# Substitutions in a minibinder against a DinB-like protein

The target is a DinB-like domain-containing protein from a Terriglobia bacterium.

Target sequence: MVYKRMMRTLCHSLGIMLLCTATFAADSPSLGQVLDAQFRNTDRDIVPLAEAMPAEKYNFAPTNGEFKGVRTFAQEVKHLATYIYLQSCAILEQQPPVDIGPPTNDFNGPDAARTKEQVLDYLKGAVAFGHKALLSITEKNYMDQVGRPTGGPKMARIAAATFMMYHDMDHYGQMVEYVRMNGIIPPASQPRR

Starting binder sequence: SEVEKQFEKLKKLLAKAPDDKRFKDAEQLVEKIEKNGPSPDQLEQLYAAIKYVKQLMKKIKKS

Co-folded model of the target and the binder:
């Protein structure tokens, strides 16, 4: 009885000490963890923004000015998600795990993702895949030359990661304007209570 | 810029291409960029179009 209770107490204390040690040792995060943390900041704002647009507005595109042929909101979300898949595939050196649609539609994603729910599922799948890809980057592999799914020139693995992030914010900025044109304050800009 | 270089490359390839319906999508991409100007966002699409056009030209030459 006492030996078994001591062993459980020792395992819990060892687990706490390991957590404290791991926390202290992780004061210097890995390269993949740094990249993933930056990506997490962006997906924290992007997914709620896509959710905030009402389903009946998902095919909205601006018309006031030189906007003929620009993306609808649905196409903006799918295009953002498609590029997460493209860059993550380059990082992981693999083919897309899902249908990402053809290049001939401006990489606006699969036609099968039509409804708000389907477009959001596509975006969330891309974000999950992006996290996996970014976490695979290490101090040993970050400068390796990797292939593109499109057959373009090879690039450094970390270049695919940084492109993913600034491309996300480019289209996030466009999505912000789309929701504001429809009278919606982006969730990231809403007052806290 | 790199997107402008790839756009000019695609135009040069299509100028040499035989008259074939299968070049239509690449020709439409060229027309869109000529009308609207290139976007850095189109770089991956341009890579894919160039790859396709080269492969199709090679296939037609063999037949």
């Amino acid at each position: 009885m006492v030996y078994k209770r001591m062993m459980r107490t020792l395992c819990h204390s060892l687990g706490i000490m390991l957590l404290c040690t791991a926390t202290f040792a992780a004061d210097s995060p890995s390269l993949g963890q740094v990249l993933d943390a930056q990506f997490r900041n962006t997906d924290r704002d992007i997914v709620p923004l896509a959710e905030a647009m009402p389903a009946e507005k998902y095919n909205f595109a601006p018309t006031n000015g030189e906007f003929k042929g620009v993306r609808t909101f649905a196409q903006e979300v799918k295009h953002l998600a498609t590029y997460i898949y493209l860059q993550s595939c380059a990082i992981l050196e693999q083919q897309p795990p899902v249908d990402i649609g053809p290049p001939t539609n401006d990489f606006n994603g699969p036609d099968a993702a039509r409804t708000k729910e389907q477009v959001l599922d596509y975006l969330k799948g891309a974000v999950a895949f992006g996290h996996k890809a970014l976490l695979s980057i290490t101090e040993k592999n970050y400068m390796d030359q990797v292939g593109r799914p499109t057959g373009g020139p090879k690039m450094a693995r970390i270049a695919a990661a940084t492109f993913m992030m600034y491309h996300d914010m480019d289209h996030y900025g466009q999505m912000v304007e789309y929701v504001r044109m429809n009278g919606i304050i982006p969730p990231a800009s809403q007052p806290r209570r | 810029s790199e997107v402008e270089k790839q756009f000019e490359k695609l135009k040069k390839l299509l100028a040499k291409a035989p008259d074939d319906k299968r070049f239509k999508d690449a020709e439409q991409l060229v027309e869109k960029i000529e009308k609207n100007g290139p976007s850095p966002d189109q770089l991956e699409q341009l890579y894919a179009a160039i790859k396709y056009v080269k492969q199709l030209m090679k296939k037609i030459k063999k037949s």

All structures and binding effects here are computed predictions, not measurements.

## Step 1: E44Q

E44, on binder helix 3, rests against target Y83, forms a salt bridge with R148 and hydrogen-bonds to T150. With glutamine there, predicted binding is reduced relative to the starting design, which remains the baseline. The variant cannot be placed reliably on the target. Glutamine has a similar shape but no charge, so losing the salt bridge is the likely cause.

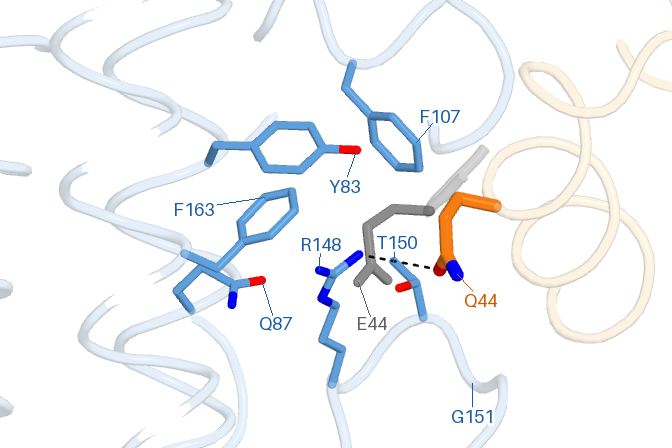
E44Q near target Y83, R148 and T150, with the old side chain gray, the new one orange and target residues blue. Dashes in these pictures mark polar contacts in a single prediction; the text goes by what most predictions agree on, which may be fewer bonds.

## Step 2: Q45K

Binder Q45 hydrogen-bonds to target D106 and the P103 backbone, and touches F107. Lysine is expected to hurt and is not kept. No dependable binding geometry emerges. Although lysine could pair with D106, it probably cannot reproduce the amide's hydrogen bonds.

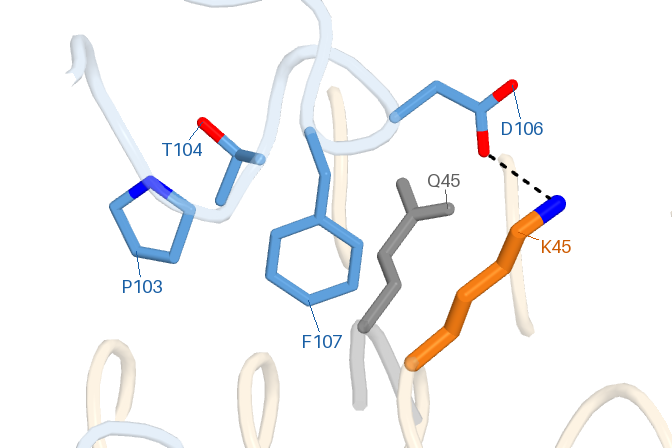
Q45K beside target P103, T104, D106 and F107.

## Step 3: A48V

A48, on binder helix 3, sits against target loop residues P103 and T150. Valine leaves predicted binding essentially unchanged, so alanine stays. The larger side chain touches the same residues and finds no new partner.

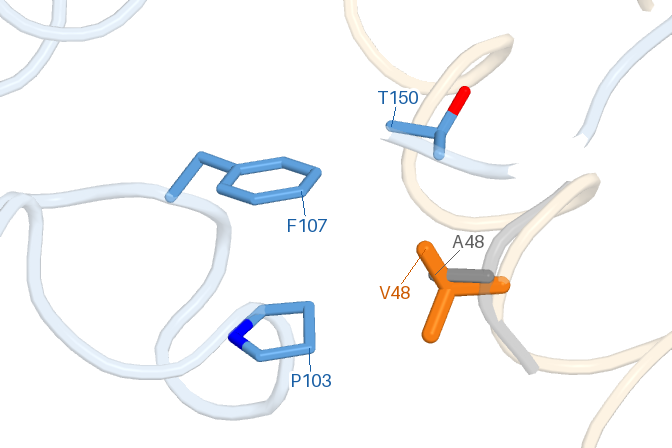
A48V with target P103, F107 and T150.

## Step 4: A49V

The next binder residue, A49, has no steady contact with the target. Predicted binding is improved by valine, and A49V joins the baseline. V49 lies against target P103 and T104, while binder Q45 gains contact with P103 and binder A48 forms a backbone-to-backbone hydrogen bond with T150. The added nonpolar bulk probably fills a gap beside the loop.

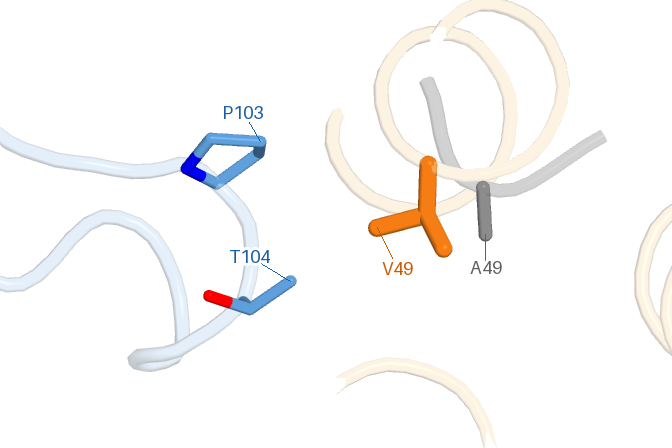
A49V next to target P103 and T104.

## Step 5: A48H

Binder A48 now touches target P103, F107 and T150, besides making its backbone hydrogen bond. Histidine is expected to hurt badly and is discarded. It still meets P103 and T150, but the hydrogen bond disappears and binder V49 loses its target contacts. The ring seems to wedge the helix away from the loops.

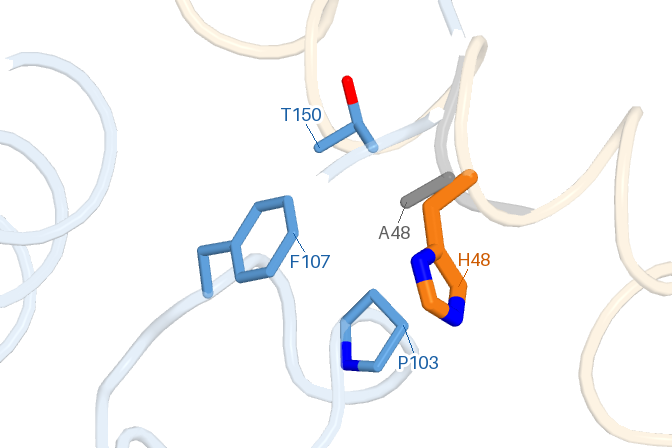
A48H among target P103, F107 and T150.

## Step 6: A48L

Leucine puts a larger nonpolar group where binder A48 meets target P103, F107 and T150. Predicted binding is reduced, and the baseline stands. L48 keeps those neighbours but lacks the backbone bond to T150, and binder V49 leaves target T104. Hydrophobicity apparently does not make up for crowding.

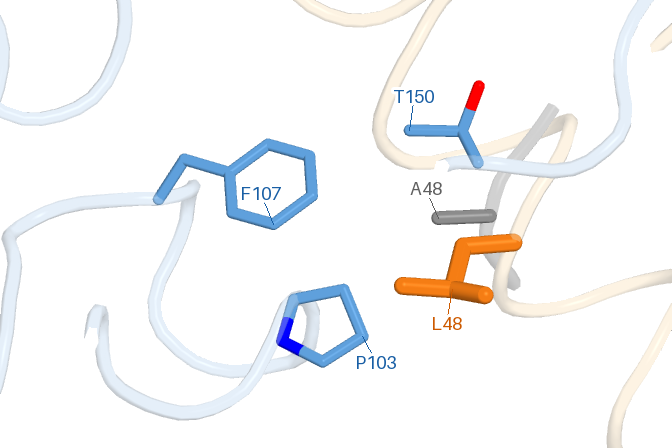
A48L with target P103, F107 and T150.

## Step 7: E44D

This substitution shortens binder E44, which contacts target Y83, R148 and T150. Predicted binding is about the same, and glutamate is retained. D44 keeps only the R148 salt bridge. Elsewhere, binder D41 loses polar contacts with target R71, H79 and Y83, while binder Y52 reaches P103 and T104. Together with E44Q, this suggests that charge matters more than length here.

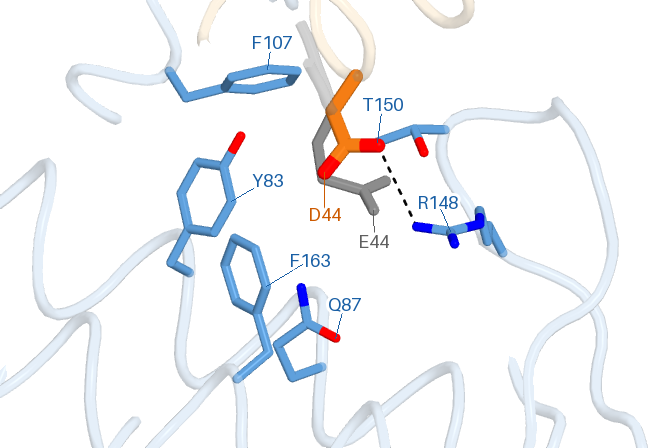
E44D near target Y83, R148 and T150.

## Step 8: A48Q

Glutamine brings a flexible, polar side chain to binder A48's site between target P103, F107 and T150. It is expected to hurt, so alanine remains. The F107 contact and the T150 backbone bond are lost, and binder V49 again separates from target T104. The resemblance to leucine points to size more than polarity.

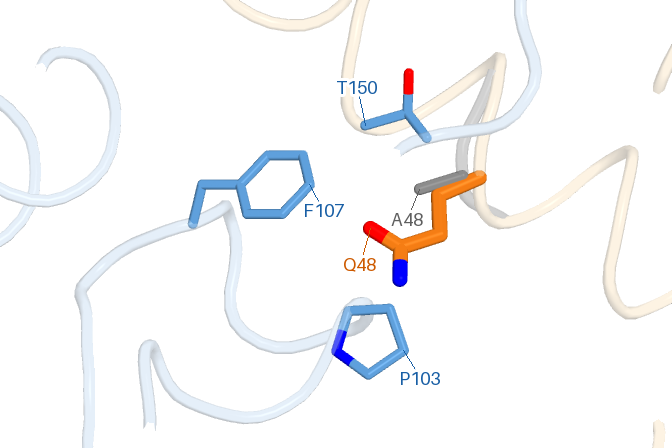
A48Q beside target P103, F107 and T150.

## Step 9: K21P

K21 lies near the start of binder helix 2 and makes no lasting target contact. With proline, predicted binding is improved, and K21P is carried forward with A49V. P21 also stays off the target. Binder E44 and Y52 gain contact with target F107 and P103 respectively, while the salt bridges from binder K32 to D106 and binder D41 to R71 disappear. These contacts do not clearly explain the gain; proline may stiffen the start of the helix.

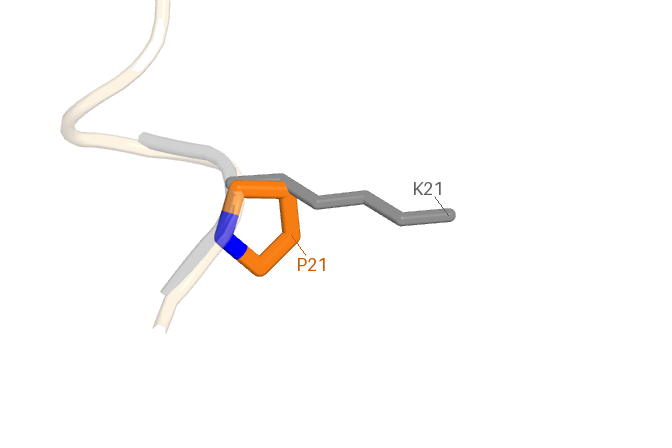
K21P, with the old binder overlaid on the new pose and no target residue near enough to draw.

## Step 10: K51V

K51, on binder helix 3, hydrogen-bonds to the backbone of target P149. Valine is expected to help and enters the baseline. It trades that bond for packing against target T150, which binder E44 stops touching. On binder helix 2, D25 gains a hydrogen bond to target T104, and L29 settles against the same residue. A compact nonpolar group may suit the T150 surface better than a mobile lysine.

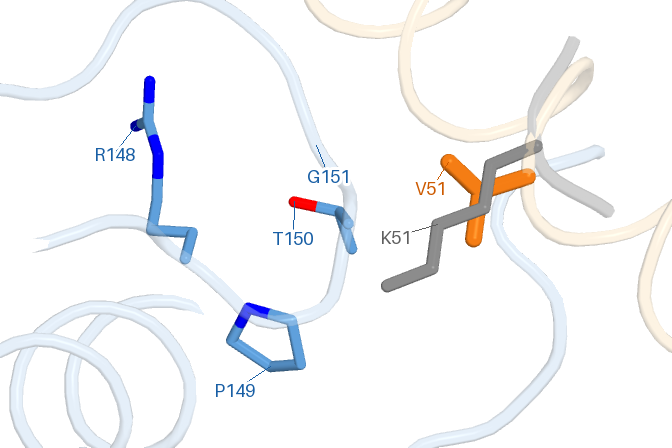
K51V alongside target R148, P149, T150 and G151.

## Step 11: A48V

Valine again replaces binder A48, which touches target P103, F107 and T150 and bonds to the T150 backbone. This time predicted binding is sharply reduced, and the substitution is dropped. The complex has no reliable modelled arrangement. Since A48V is neutral in the starting design, the closer fit around binder V49 and V51 has probably used up the spare room.

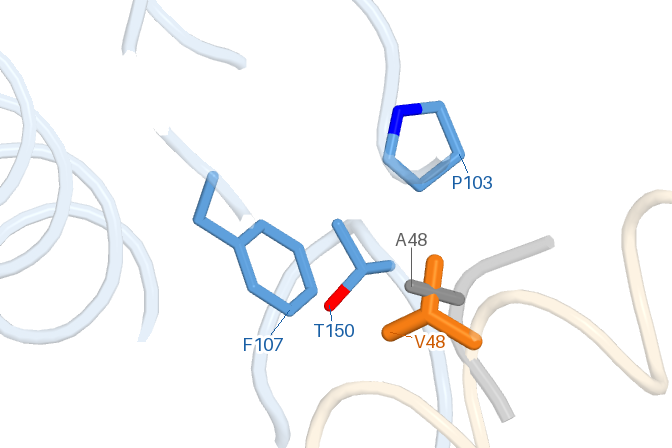
A48V among target P103, F107 and T150.

## Step 12: A48T

Threonine, branched like valine but polar, takes binder A48's place against target P103, F107 and T150. Predicted binding is greatly reduced, leaving the baseline as it is. The T150 backbone bond survives, but the binder shifts and T48 packs against P103 alone. Binder L29, Q45 and V49 lose contacts with target P103 or T104, while binder K32 and D41 regain their salt bridges. Those bridges apparently cannot replace a close fit to the loop.

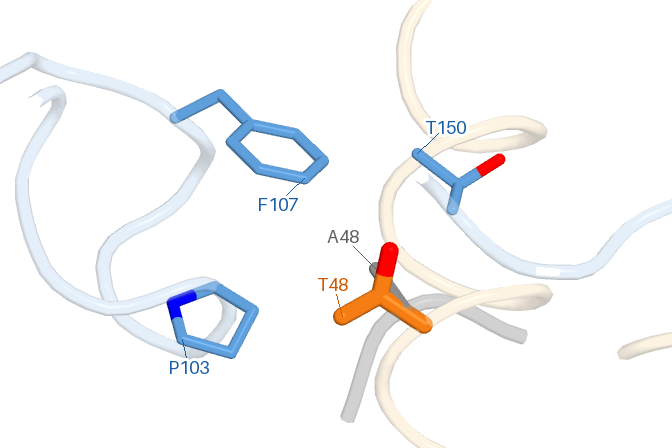
A48T with target P103, F107 and T150.

## Step 13: A26V

A26, on binder helix 2, only grazes target T104. Predicted binding is effectively unchanged with valine, which is not adopted. V26 is just as marginal a contact, and binder Y52 loses touch with T104. The position seems too peripheral for a little extra bulk to matter.

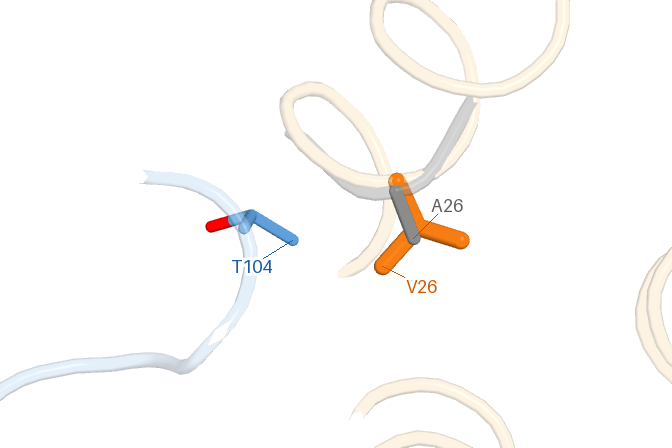
A26V near target T104.

## Step 14: Y47K

Y47, on binder helix 3, lies against target G152 and P153. Lysine is expected to hurt, so tyrosine stays. K47 makes only glancing contact with P153. A broad ring probably covers this glycine-proline surface better than a thin, charged chain.

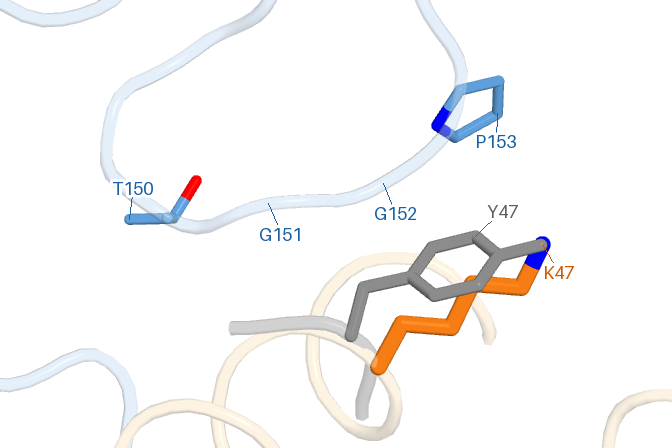
Y47K beside target T150, G151, G152 and P153.

## Step 15: Y52V

Farther along that helix, binder Y52 spans target P102, P103 and T104. Predicted binding is reduced by valine, and the baseline is kept. V52 scarcely reaches P103, and binder D25, L29 and Q45 lose interactions with T104. Binder K35 also comes near the like-charged target K68. Valine is likely too short to cover the loop.

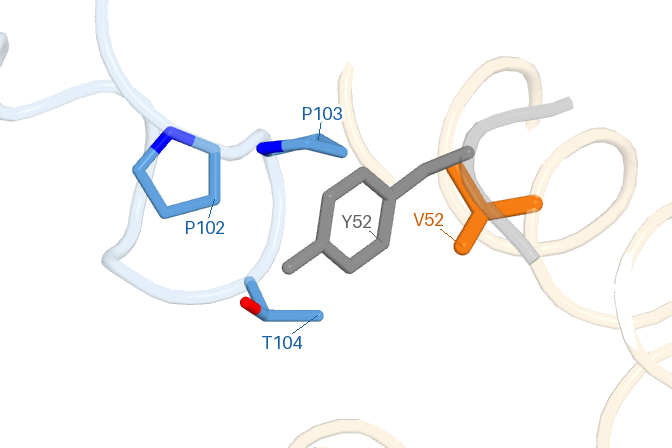
Y52V with target P102, P103 and T104.

## Step 16: A48F

Phenylalanine places an aromatic ring where binder A48 meets target P103, F107 and T150. It is expected to hurt severely and is rejected. F48 keeps alanine's contacts, including the backbone bond, and even reaches target I100. However, binder D25, L29 and Q45 lose interactions with target T104, suggesting that the ring fits at its neighbours' expense.

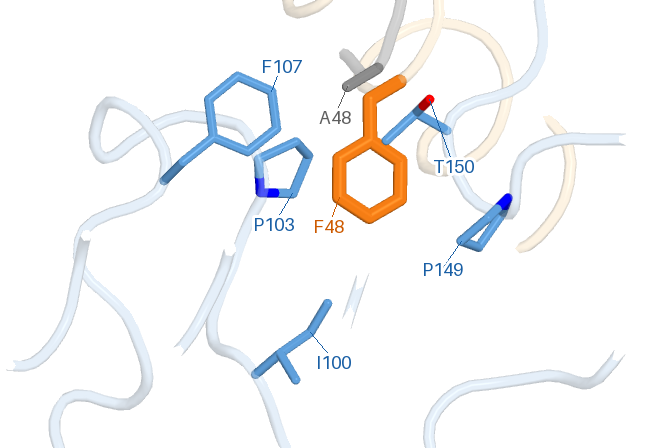
A48F among target I100, P103, F107, P149 and T150.

## Step 17: Q45H

Binder Q45 now hydrogen-bonds to the backbone of target P103 and T104 and leans on D106. With histidine, predicted binding is much reduced, so glutamine remains. H45 keeps the P103 bond and touches F107, but the T104 bond is gone, as are binder D25's hydrogen bond and L29's contact to that residue. The rigid ring probably cannot match glutamine's geometry.

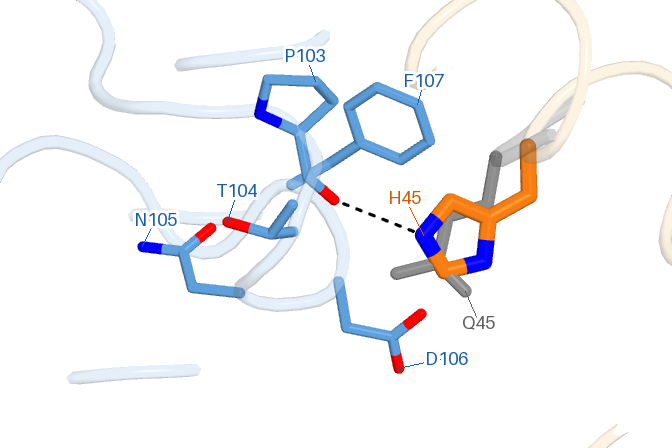
Q45H beside target P103, T104, D106 and F107.

## Final design: K21P, A49V and K51V

The best design carries K21P, A49V and K51V. Its predicted binding is greatly improved over the start, and its interface is modelled with confidence.

Final binder sequence: SEVEKQFEKLKKLLAKAPDDPRFKDAEQLVEKIEKNGPSPDQLEQLYAVIVYVKQLMKKIKKS

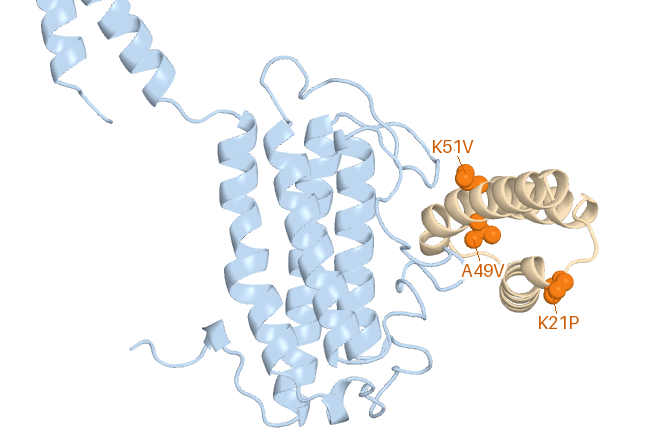
The whole final complex, with the target pale blue, the binder pale orange and side chains that differ from the start as orange spheres.

## What the target wants from a binder

The predictions favor a helix seated closely against two target loops, P102 to F107 and R148 to P153. At the centre they prefer alanine at binder position 48, touching both loops and bonding to the T150 backbone. Beside it, valines at binder positions 49 and 51 supply compact nonpolar contacts, and tyrosines at 47 and 52 cover the target's prolines.

The favored polar groups on the binder are an acid at 44, paired with target R148, and glutamine at 45, bonded to the backbone of target P103 and T104. Binder D25 and L29 support T104 from helix 2. Away from the interface, proline is preferred at binder position 21.

The predictions argue against enlarging binder position 48, neutralizing 44, putting lysine or histidine at 45, and trading the ring at 47 for lysine or at 52 for valine. Extra contacts at one site are not expected to help if they loosen the binder's hold around target P103 and T104.